# Nanobody mutations against a Bacteroidota DUF4625 protein

The target was a DUF4625 domain-containing protein from Bacteroidota.

Target sequence: MQKIYLCLILASTLLSCSADDEKVSEVSILVANESLYDFKNVIVNSASGTKDFENIDSQDSSPYQVFESAYRYAFIELQIDGKTYTMQPIDYVGETPLEDGFYTYIINANDSQDQYGKLSLTLRND

Starting nanobody, numbered sequentially: DVQLQESGGGLVQAGGSLRLSCAASGSVSGFYSLGWWRQAPGKEREFVARIIFFEIIRLADSVKGRFTISIDSAENTLALQMNRLKPEDTAVYYCFAQDWPEYWGQGTQVTVSS

A model of the two together, with the target as the first chain:
């Protein structure tokens, strides 16, 4: 019982040191594949930059990657069984960038073969 | 309507180099992806290289370390530098530009003799 408090005290001192040395000023995004399909060559573009999320098997997730800024939705390109599918925002006019923090782009895929109709995206705060 | 025109193809000895260019009638910055595919006689068209959002470069495994893809914004052209060419690189090379719909060039022949 008392050894748990020692871990909390140590974490408290580490937080103090971290607060002095580091700043969190960026948007961390991972991609979660909640579909029944394996995703190949996953590319995410926010207006601030493009990240290669590589391959993400069905029901799996990528590591976090950092964007300078990002939005509730993004440009997504990926392949399923050798065919390319995309989500393409028209623009981000009128959208507010996400606050600094950690988020998940949850991507699902239906049974459509339409390049623009197969993928869906939901944002999750983490 | 966008037109793509390849140039720079020709006959070259194995181990040699060629530089392909692709000129676009519209700005290349209007496409999220630009690249090259090739088709050898009797074979299906195969992927060679692409640039995605002017940041991510993808190359087919068969050309890694030998081919370089780039964009010349001043000339509004896409380029493919092909080094250490092999006879198996012999094909018609097609430029493509992608937004929706895809646009394809008419192709340029590359022939690598042994």
């Amino acid at each position: 019982m008392q050894k748990i408090y020692l871990c909390l005290i140590l974490a408290s001192t580490l937080l103090s040191c971290s607060a002095d040395d580091e700043k969190v000023s960026e948007v961390s995004i991972l991609v979660a594949n909640e579909s029944l399909y394996d995703f190949k060559n996953v590319i995410v573009n926010s207006a601030s930059g493009t990240k290669d999320f590589e391959n993400i098997d069905s029901q799996d997730s990528s590591p976090y990657q950092v964007f300078e800024s990002a939005y509730r939705y993004a440009f997504i390109e990926l392949q399923i069984d050798g065919k390319t599918y995309t989500m393409q925002p028209i623009d981000y006019v009128g959208e507010t960038p996400l606050e600094d923090g950690f988020y998940t782009y949850i991507i699902n895929a239906n049974d459509s073969q339409d390049q623009y109709g197969k993928l869906s995206l939901t944002l999750r705060n983490d | 309507d966008v037109q793509l025109q390849e140039s720079g193809g020709g006959l070259v000895q194995a181990g040699g180099s060629l530089r392909l260019s692709c000129a676009a009638s519209g700005s290349v910055s209007g496409f999220y992806s630009l690249g090259w595919w090739r088709q050898a006689p009797g074979k299906e068209r195969e992927f060679v290289a692409r640039i995605i959002f002017f940041e991510i470069i993808r190359l087919a495994d068969s050309v890694k370390g030998r081919f370089t893809i780039s964009i010349d914004s001043a000339e509004n052209t896409l380029a493919l530098q092909m080094n250490r060419l092999k006879p198996e690189d012999t094909a018609v090379y097609y430029c493509f530009a992608q937004d929706w719909p895809e646009y394809w060039g008419q192709g340029t022949q590359v022939t690598v003799s042994s």

Nothing was tested at the bench, so all structures and effects on binding are computed predictions.

## The binder's aromatic side chains

Each variant was built on the reference, the best design so far. The first put tyrosine in place of Phe53, valine in place of Ile56 and tyrosine in place of Trp100. On the target, Phe53 had packed against Asn45, Thr50 and Phe75, Ile56 against Ile43 and Asp52, and Trp100 against Gln115 and Tyr116. With these mutations, predicted binding declined sharply. No reliable pose emerged, and no single mutation could be blamed.

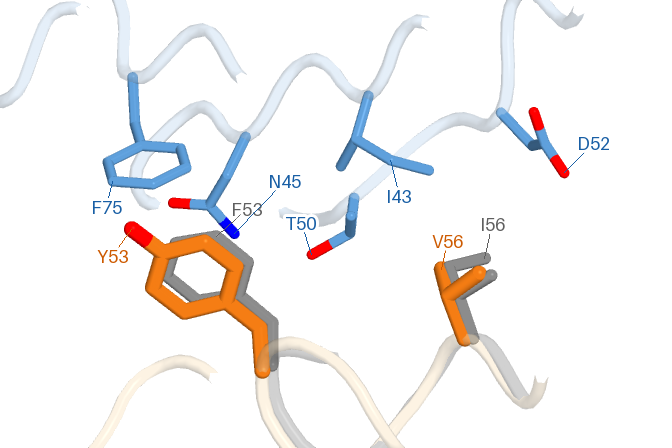
Tyr53 and Val56 overlaid on the earlier pose near target Ile43, Thr50 and Phe75, with old side chains gray, new ones orange and target residues blue. These views use one predicted model apiece and draw its polar contacts as dashes; the description keeps to bonds found in a majority of the models.

Next came glutamate in place of Tyr32, a CDR1 residue that lay against the target's Phe75 and Glu77 and hydrogen-bonded to the latter. Modelled binding was greatly weakened, and the binder had no dependable placement. Losing the ring while bringing a negative charge toward Glu77 probably explained it.

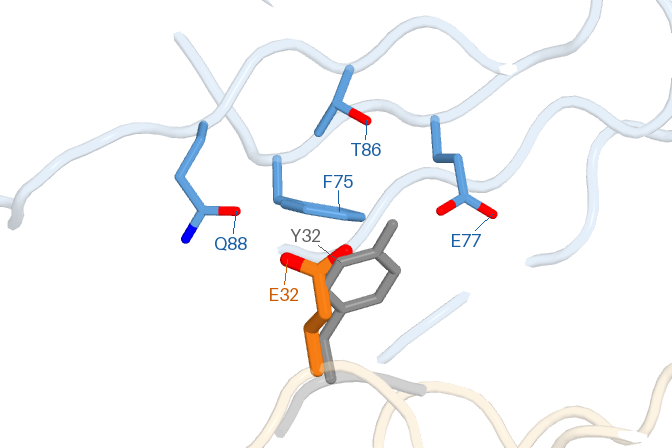
Glutamate in place of Tyr32, with target Phe75, Glu77, Thr86 and Gln88.

Another variant combined lysine in place of Tyr32, histidine in place of Phe53 and glutamate in place of Trp100, altering the aromatics that covered the target's Phe75 and Tyr116. It was predicted to be a far weaker binder than the reference, and its pose was uncertain. Lysine could complement Glu77 in principle, but the combined loss of hydrophobic surface may have mattered more.

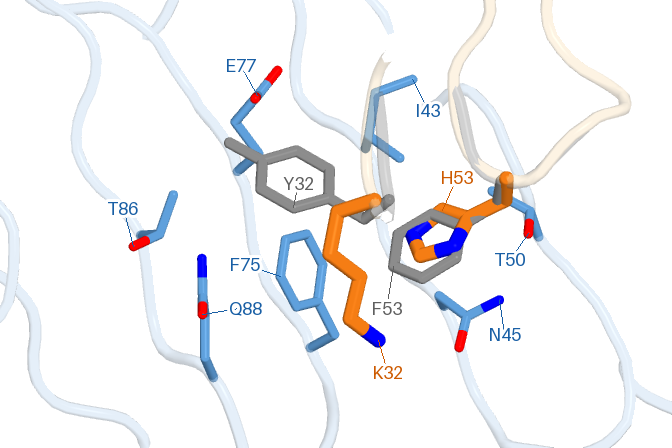
His53 and Lys32 overlaid on the earlier pose, near target Thr50, Phase75 and Glu77.

## The CDR3 tip and the salt bridges

Lysine in place of Arg58 came with glycine in place of Asp99 and leucine in place of Trp100. Arg58 had formed a salt bridge with the target's Asp52, Asp99 had grazed its Gln88, and Trp100 had rested on its Gln115 and Tyr116. Computed binding strength grew, and this variant became the reference.

Lys58 kept the bridge, Gly99 brushed the target's Tyr116, and Leu100 packed against Gln88 and Tyr116, although the binder's Ile56 lost touch with target Ile43. A smaller, uncharged CDR3 tip may have fitted these target loops better, but none of the mutations was isolated.

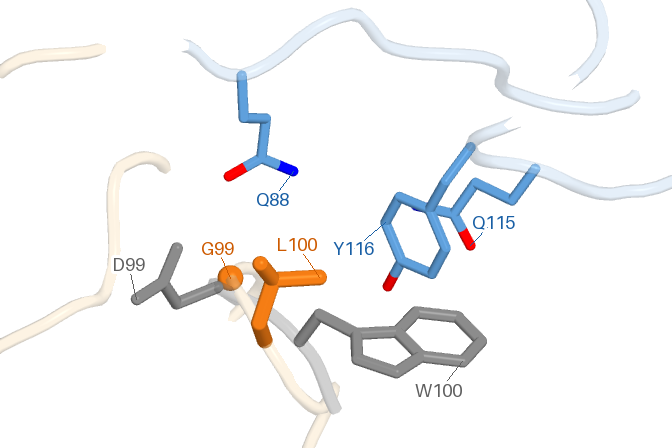
Leucine in place of Trp100 and glycine in place of Asp99, with target Gln88, Gln115 and Tyr116.

The following variant had phenylalanine in place of Tyr32, tyrosine in place of Lys58 and asparagine in place of Leu100. The old residues had supplied the hydrogen bond to target Glu77, the bridge to Asp52 and the packing on Gln88 and Tyr116. Predicted binding fell steeply, leaving no credible pose. A hydroxyl, a charge and a hydrophobic side chain went together, so the hydroxyl's own worth stayed unknown.

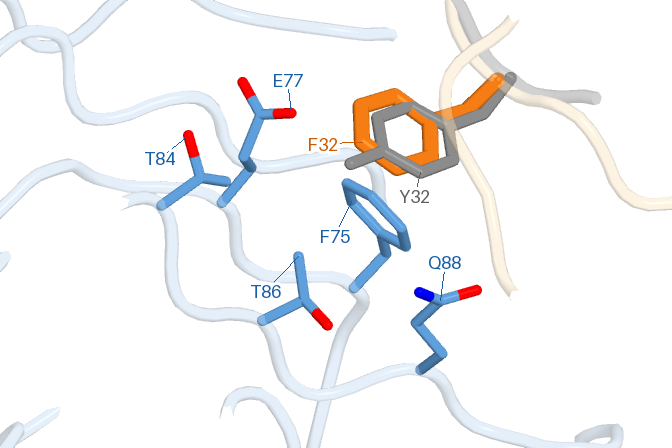
Phenylalanine in place of Tyr32, overlaid on the earlier pose near target Phe75, Glu77 and Gln88.

Serine in place of Tyr32 was then joined by tyrosine in place of Arg50 and arginine in place of Ile52. Tyr32 and Arg50 had both engaged the target's Glu77, Arg50 through a salt bridge, while Ile52 had packed on its Ile43. Modelled binding was severely weakened, with no settled pose. Plausibly, Glu77 lost its partners while a charge landed on a hydrophobic spot.

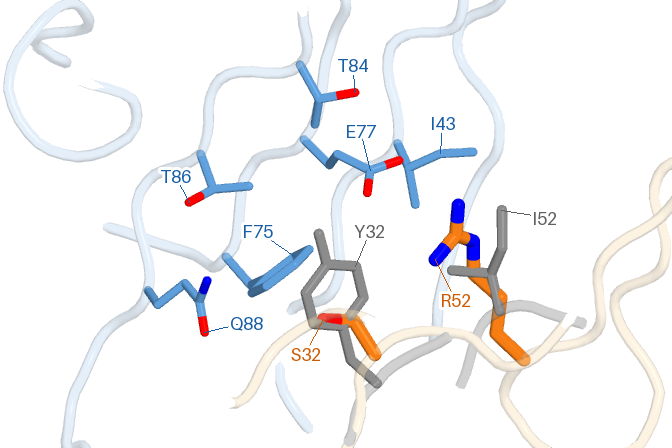
Ser32 and Arg52 overlaid on the earlier pose, near target Ile43, Phe75 and Glu77.

## CDR2 and Tyr32 along the target's strands

One variant carried leucine in place of Ile56, arginine in place of Lys58 and lysine in place of Gln98. On the target, Ile56 had touched Thr50, Lys58 had paired with Asp52, and Gln98 had skimmed Glu77, Thr84 and Gln115. It was predicted to bind more weakly than the reference. The packing and salt bridge survived, and Lys98 still skimmed Glu77 and Thr84, so the contacts offered little explanation.

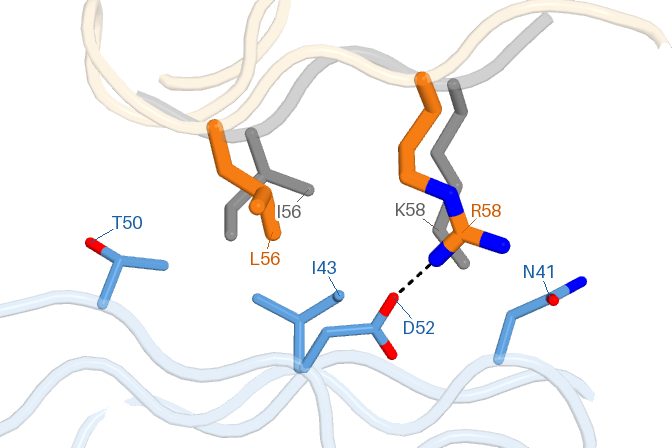
Leucine in place of Ile56 and arginine in place of Lys58, with target Ile43, Thr50 and Asp52.

Glutamate in place of Tyr32 returned, alongside tyrosine in place of Ile52 and arginine in place of Glu55. Tyr32 had covered the target's Phe75, Glu77 and Gln88, Ile52 had met Ile43, and Glu55 had hydrogen-bonded to the side chain and backbone of Thr50. Computed binding strength shrank drastically, and no trustworthy pose remained. Glu32 had been that damaging alone, so little could be learned about its companions.

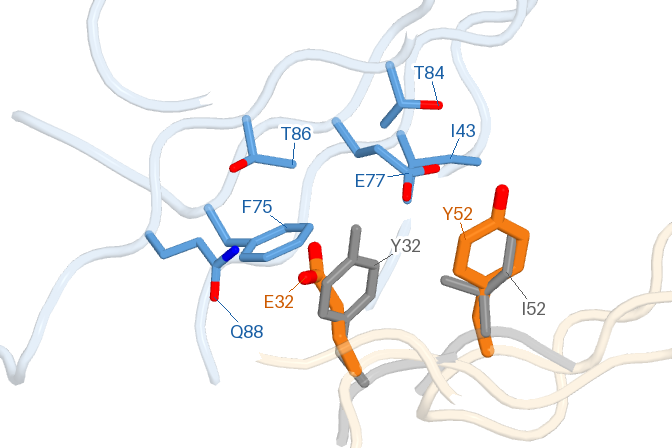
Glu32 and Tyr52 overlaid on the earlier pose, near target Ile43, Phe75 and Glu77.

Glutamine in place of Glu55 changed only that partner of the target's Thr50. Predicted binding held steady, and the reference kept glutamate. Gln55 preserved the side-chain and backbone hydrogen bonds while losing the packing, suggesting that the site needed a polar group more than a charge.

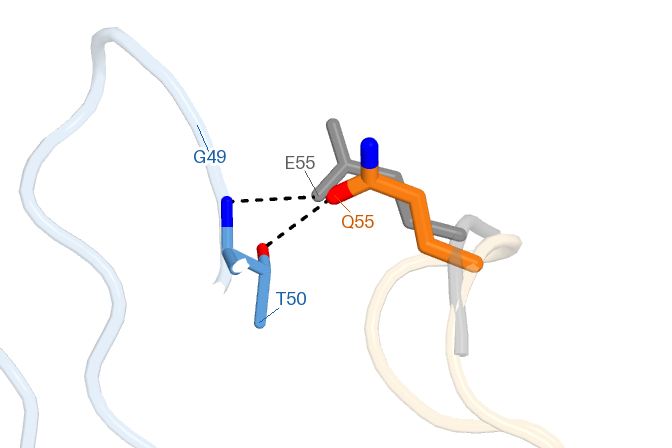
Glutamine in place of Glu55, with target Gly49 and Thr50.

Next were arginine in place of Tyr32, valine in place of Phe53 and arginine in place of Lys58. Both rings had leaned on the target's Phe75, and Lys58 had bridged to its Asp52. Modelled binding was much weakened, and the pose could not be trusted. As with lysine earlier, a positive charge at position 32 apparently did not make up for changing both rings.

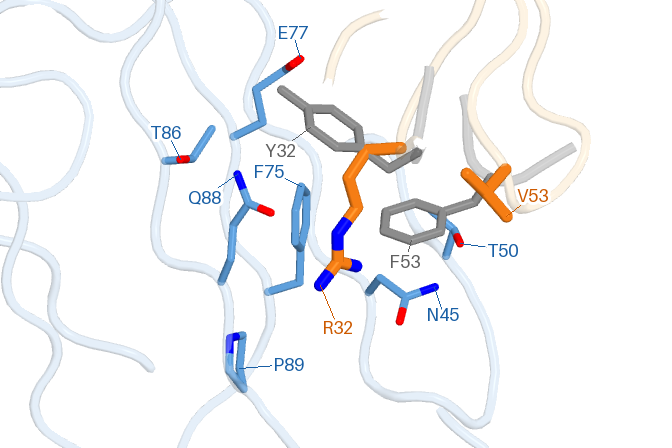
Arg32 and Val53 overlaid on the earlier pose, near target Thr50, Phe75 and Glu77.

Leucine in place of Ile56, which packed on the target's Thr50, was then tried alone. This binder was predicted to be about as strong as the reference, which stayed. Leu56 also reached target Ile43 and Asp52, but the wider contact brought no evident gain.

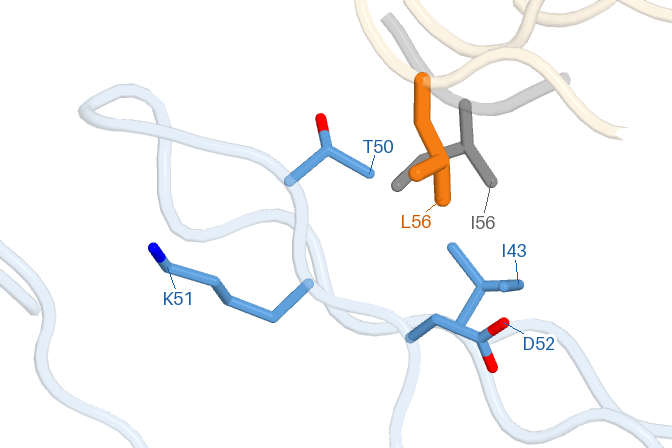
Leucine in place of Ile56, with target Ile43, Thr50 and Asp52.

Serine in place of Tyr32 came with valine in place of Ile52 and phenylalanine in place of Leu100. These positions had packed around the target's Phe75 and Glu77, on Ile43, and on Gln88 and Tyr116, respectively. Computed binding strength dropped heavily, without a convincing pose. Shortening Tyr32 was the leading suspect, since every replacement there had accompanied a collapse.

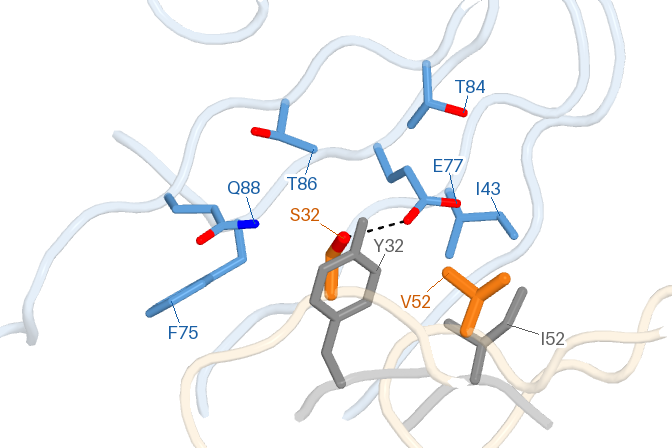
Serine in place of Tyr32 and valine in place of Ile52, with target Ile43, Phe75 and Glu77.

## Position 98 and the interface rim

Methionine in place of Phe54 was combined with arginine in place of Lys58 and glutamate in place of Gln98. Phe54 had no lasting target contact, Lys58 paired with the target's Asp52, and Gln98 lay lightly against its Glu77, Thr84 and Gln115. Predicted binding declined.

Met54 stayed clear of the target, and Arg58 kept the bridge while adding packing on Asn41 and Ile43. Glu98 hydrogen-bonded to target Gln115 but sat close to Glu77. The binder's Tyr32 lost its hold on Glu77, and Glu55 its bond to the Thr50 backbone. Repulsion between Glu98 and Glu77 may have disturbed the fit.

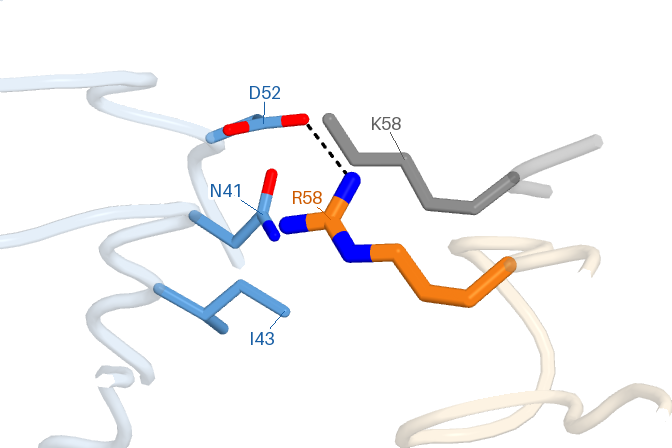
Arginine in place of Lys58, with target Asn41, Ile43 and Asp52.

Arginine in place of Lys58 and glutamate in place of Gln98 appeared again, now with tyrosine in place of Leu100, which had packed on the target's Gln88 and Tyr116. Modelled binding was greatly weakened. Arg58 still bridged to Asp52, but Glu98 again crowded Glu77, Tyr32 again let go of it, and Glu55 lost a hydrogen bond to Thr50. Tyr100 found no stable contact, so lost CDR3 packing probably compounded the repulsion.

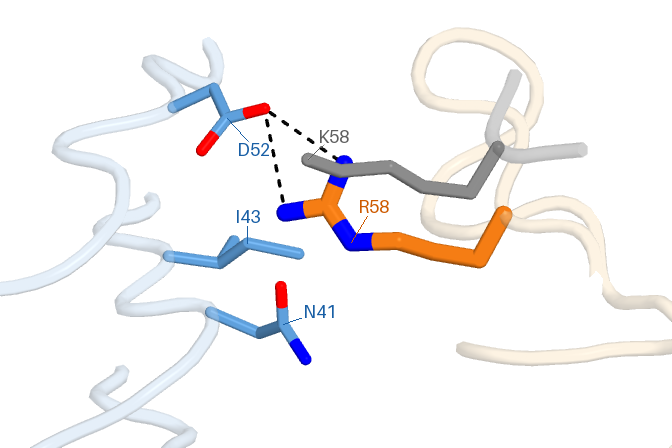
Arginine in place of Lys58, beside target Asn41, Ile43 and Asp52.

Then came threonine in place of Val28, lysine in place of Gln98 and aspartate in place of Pro101. Only Gln98 had regularly reached the target, lightly touching Glu77, Thr84 and Gln115. This variant was predicted to be a stronger binder and became the reference.

Lys98 hydrogen-bonded to the target's Gln115, Asp101 grazed Tyr116, and Thr28 remained out of contact. The backbones of Gly99 and Leu100 gained hydrogen bonds to target Gln88 and Tyr116, respectively, though Leu100 lost packing on Gln88. Replacing proline may have let CDR3 settle differently. Lys98 had also appeared in a weaker variant, so the credit belonged to the combination.

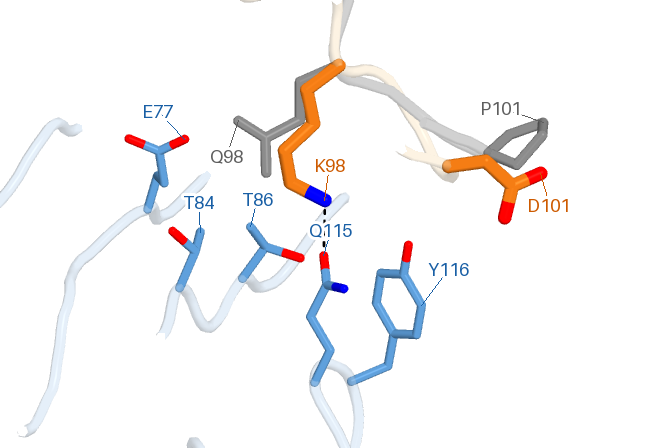
Lysine in place of Gln98 and aspartate in place of Pro101, with target Glu77, Gln115 and Tyr116.

Serine in place of Phe54 altered a CDR2 residue with no persistent target contact. Computed binding strength grew, and the mutation was carried forward. Ser54 made no steady contact either, so the interface did not explain the gain; an effect on the loop's shape was one possibility.

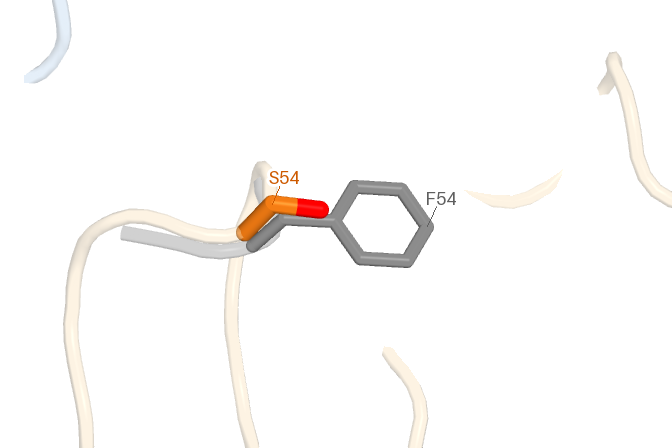
Serine in place of Phe54, with no target residue near enough to draw.

## Positions 56 and 58 with the CDR3 tip

Leucine in place of Ile56 was tried on this reference, where isoleucine packed against the target's Thr50 and Asp52. Predicted binding held steady, and isoleucine stayed. Leu56 added contact with target Ile43, again suggesting that either isomer suited this surface.

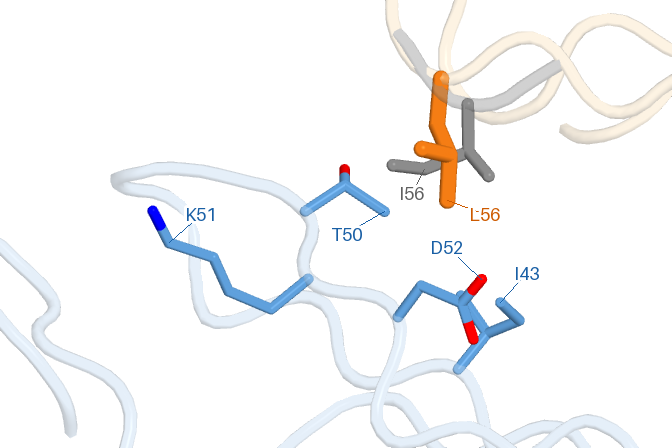
Leucine in place of Ile56, beside target Ile43, Thr50 and Asp52.

Glutamate in place of Lys58 came with asparagine in place of Gly99 and tryptophan in place of Leu100. Lys58 had bonded to the target's Asn41 and Asp52, Gly99's backbone to Gln88, and Leu100's backbone to Tyr116, with its side chain packing on Gln88 and Tyr116. Modelled binding was weakened. Asn99 still bonded to Gln88 and Trp100 kept leucine's contacts, but Glu58 faced Asp52 with a like charge, a likely penalty.

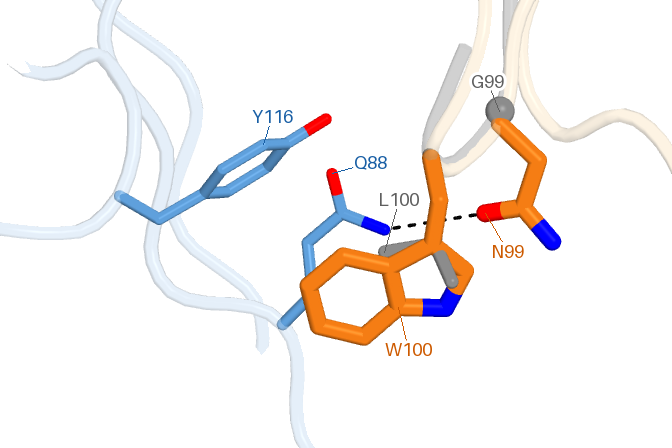
Tryptophan in place of Leu100 and asparagine in place of Gly99, with target Gln88 and Tyr116.

Asparagine in place of Gly99 and tryptophan in place of Leu100 were also combined with leucine in place of Ile56, changing the contacts to the target's Gln88, Tyr116, Thr50 and Asp52. This binder was predicted to be weaker than the reference.

Leu56 packed on target Ile43 and Thr50, Asn99 kept the backbone bond to Gln88, and Trp100 kept the packing. However, the backbone bond to Tyr116 disappeared, as did Lys58's bond to Asn41. Since Leu56 alone had been neutral, the bulkier CDR3 pair was the likelier cause.

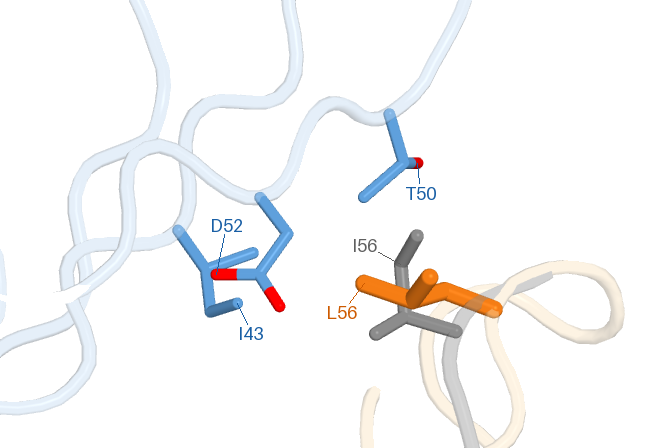
Leucine in place of Ile56, near target Ile43, Thr50 and Asp52.

## What the target wants from a binder

The best design was the reference carrying Ser54, with a confidently modelled interface and predicted binding far stronger than at the start. Its mutations were Thr28, Ser54, Lys58, Lys98, Gly99, Leu100 and Asp101.

Final sequence: DVQLQESGGGLVQAGGSLRLSCAASGSTSGFYSLGWWRQAPGKEREFVARIIFSEIIKLADSVKGRFTISIDSAENTLALQMNRLKPEDTAVYYCFAKGLDEYWGQGTQVTVSS

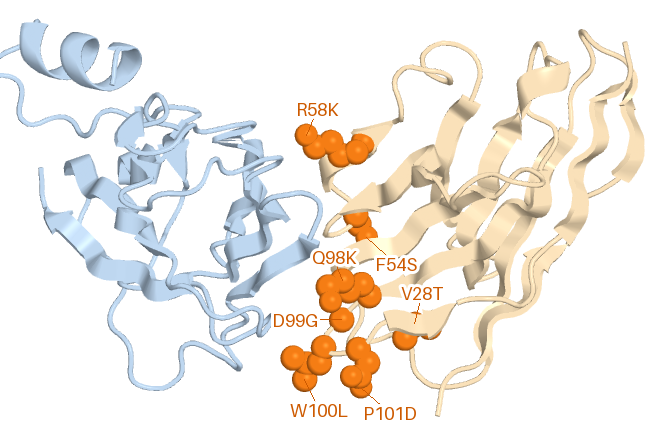
The final complex, with the target pale blue, the binder pale orange and the mutated side chains as orange spheres.

Across the target's strands, the predictions favored tyrosine at binder position 32, covering Phe75 and hydrogen-bonding to Glu77. They also supported keeping Arg50 opposite Glu77, Ile52 on Ile43, and Phe53 on Asn45, Thr50 and Phe75, though those three were only changed in combinations. Position 55 accepted glutamate or glutamine as a partner for target Thr50, and position 56 accepted isoleucine or leucine. Position 58 suited a positive charge facing target Asp52, with lysine in every improved design. Just outside the interface, serine was favored over phenylalanine at position 54.

Against the target's loops, the favored CDR3 combined Lys98 reaching Gln115 with a compact Gly99 and Leu100, whose backbones bonded to Gln88 and Tyr116. The predictions argued against replacing Tyr32, enlarging positions 99 and 100 together, or placing acidic side chains at 32 or 98 near the target's Glu77, or at 58 near its Asp52.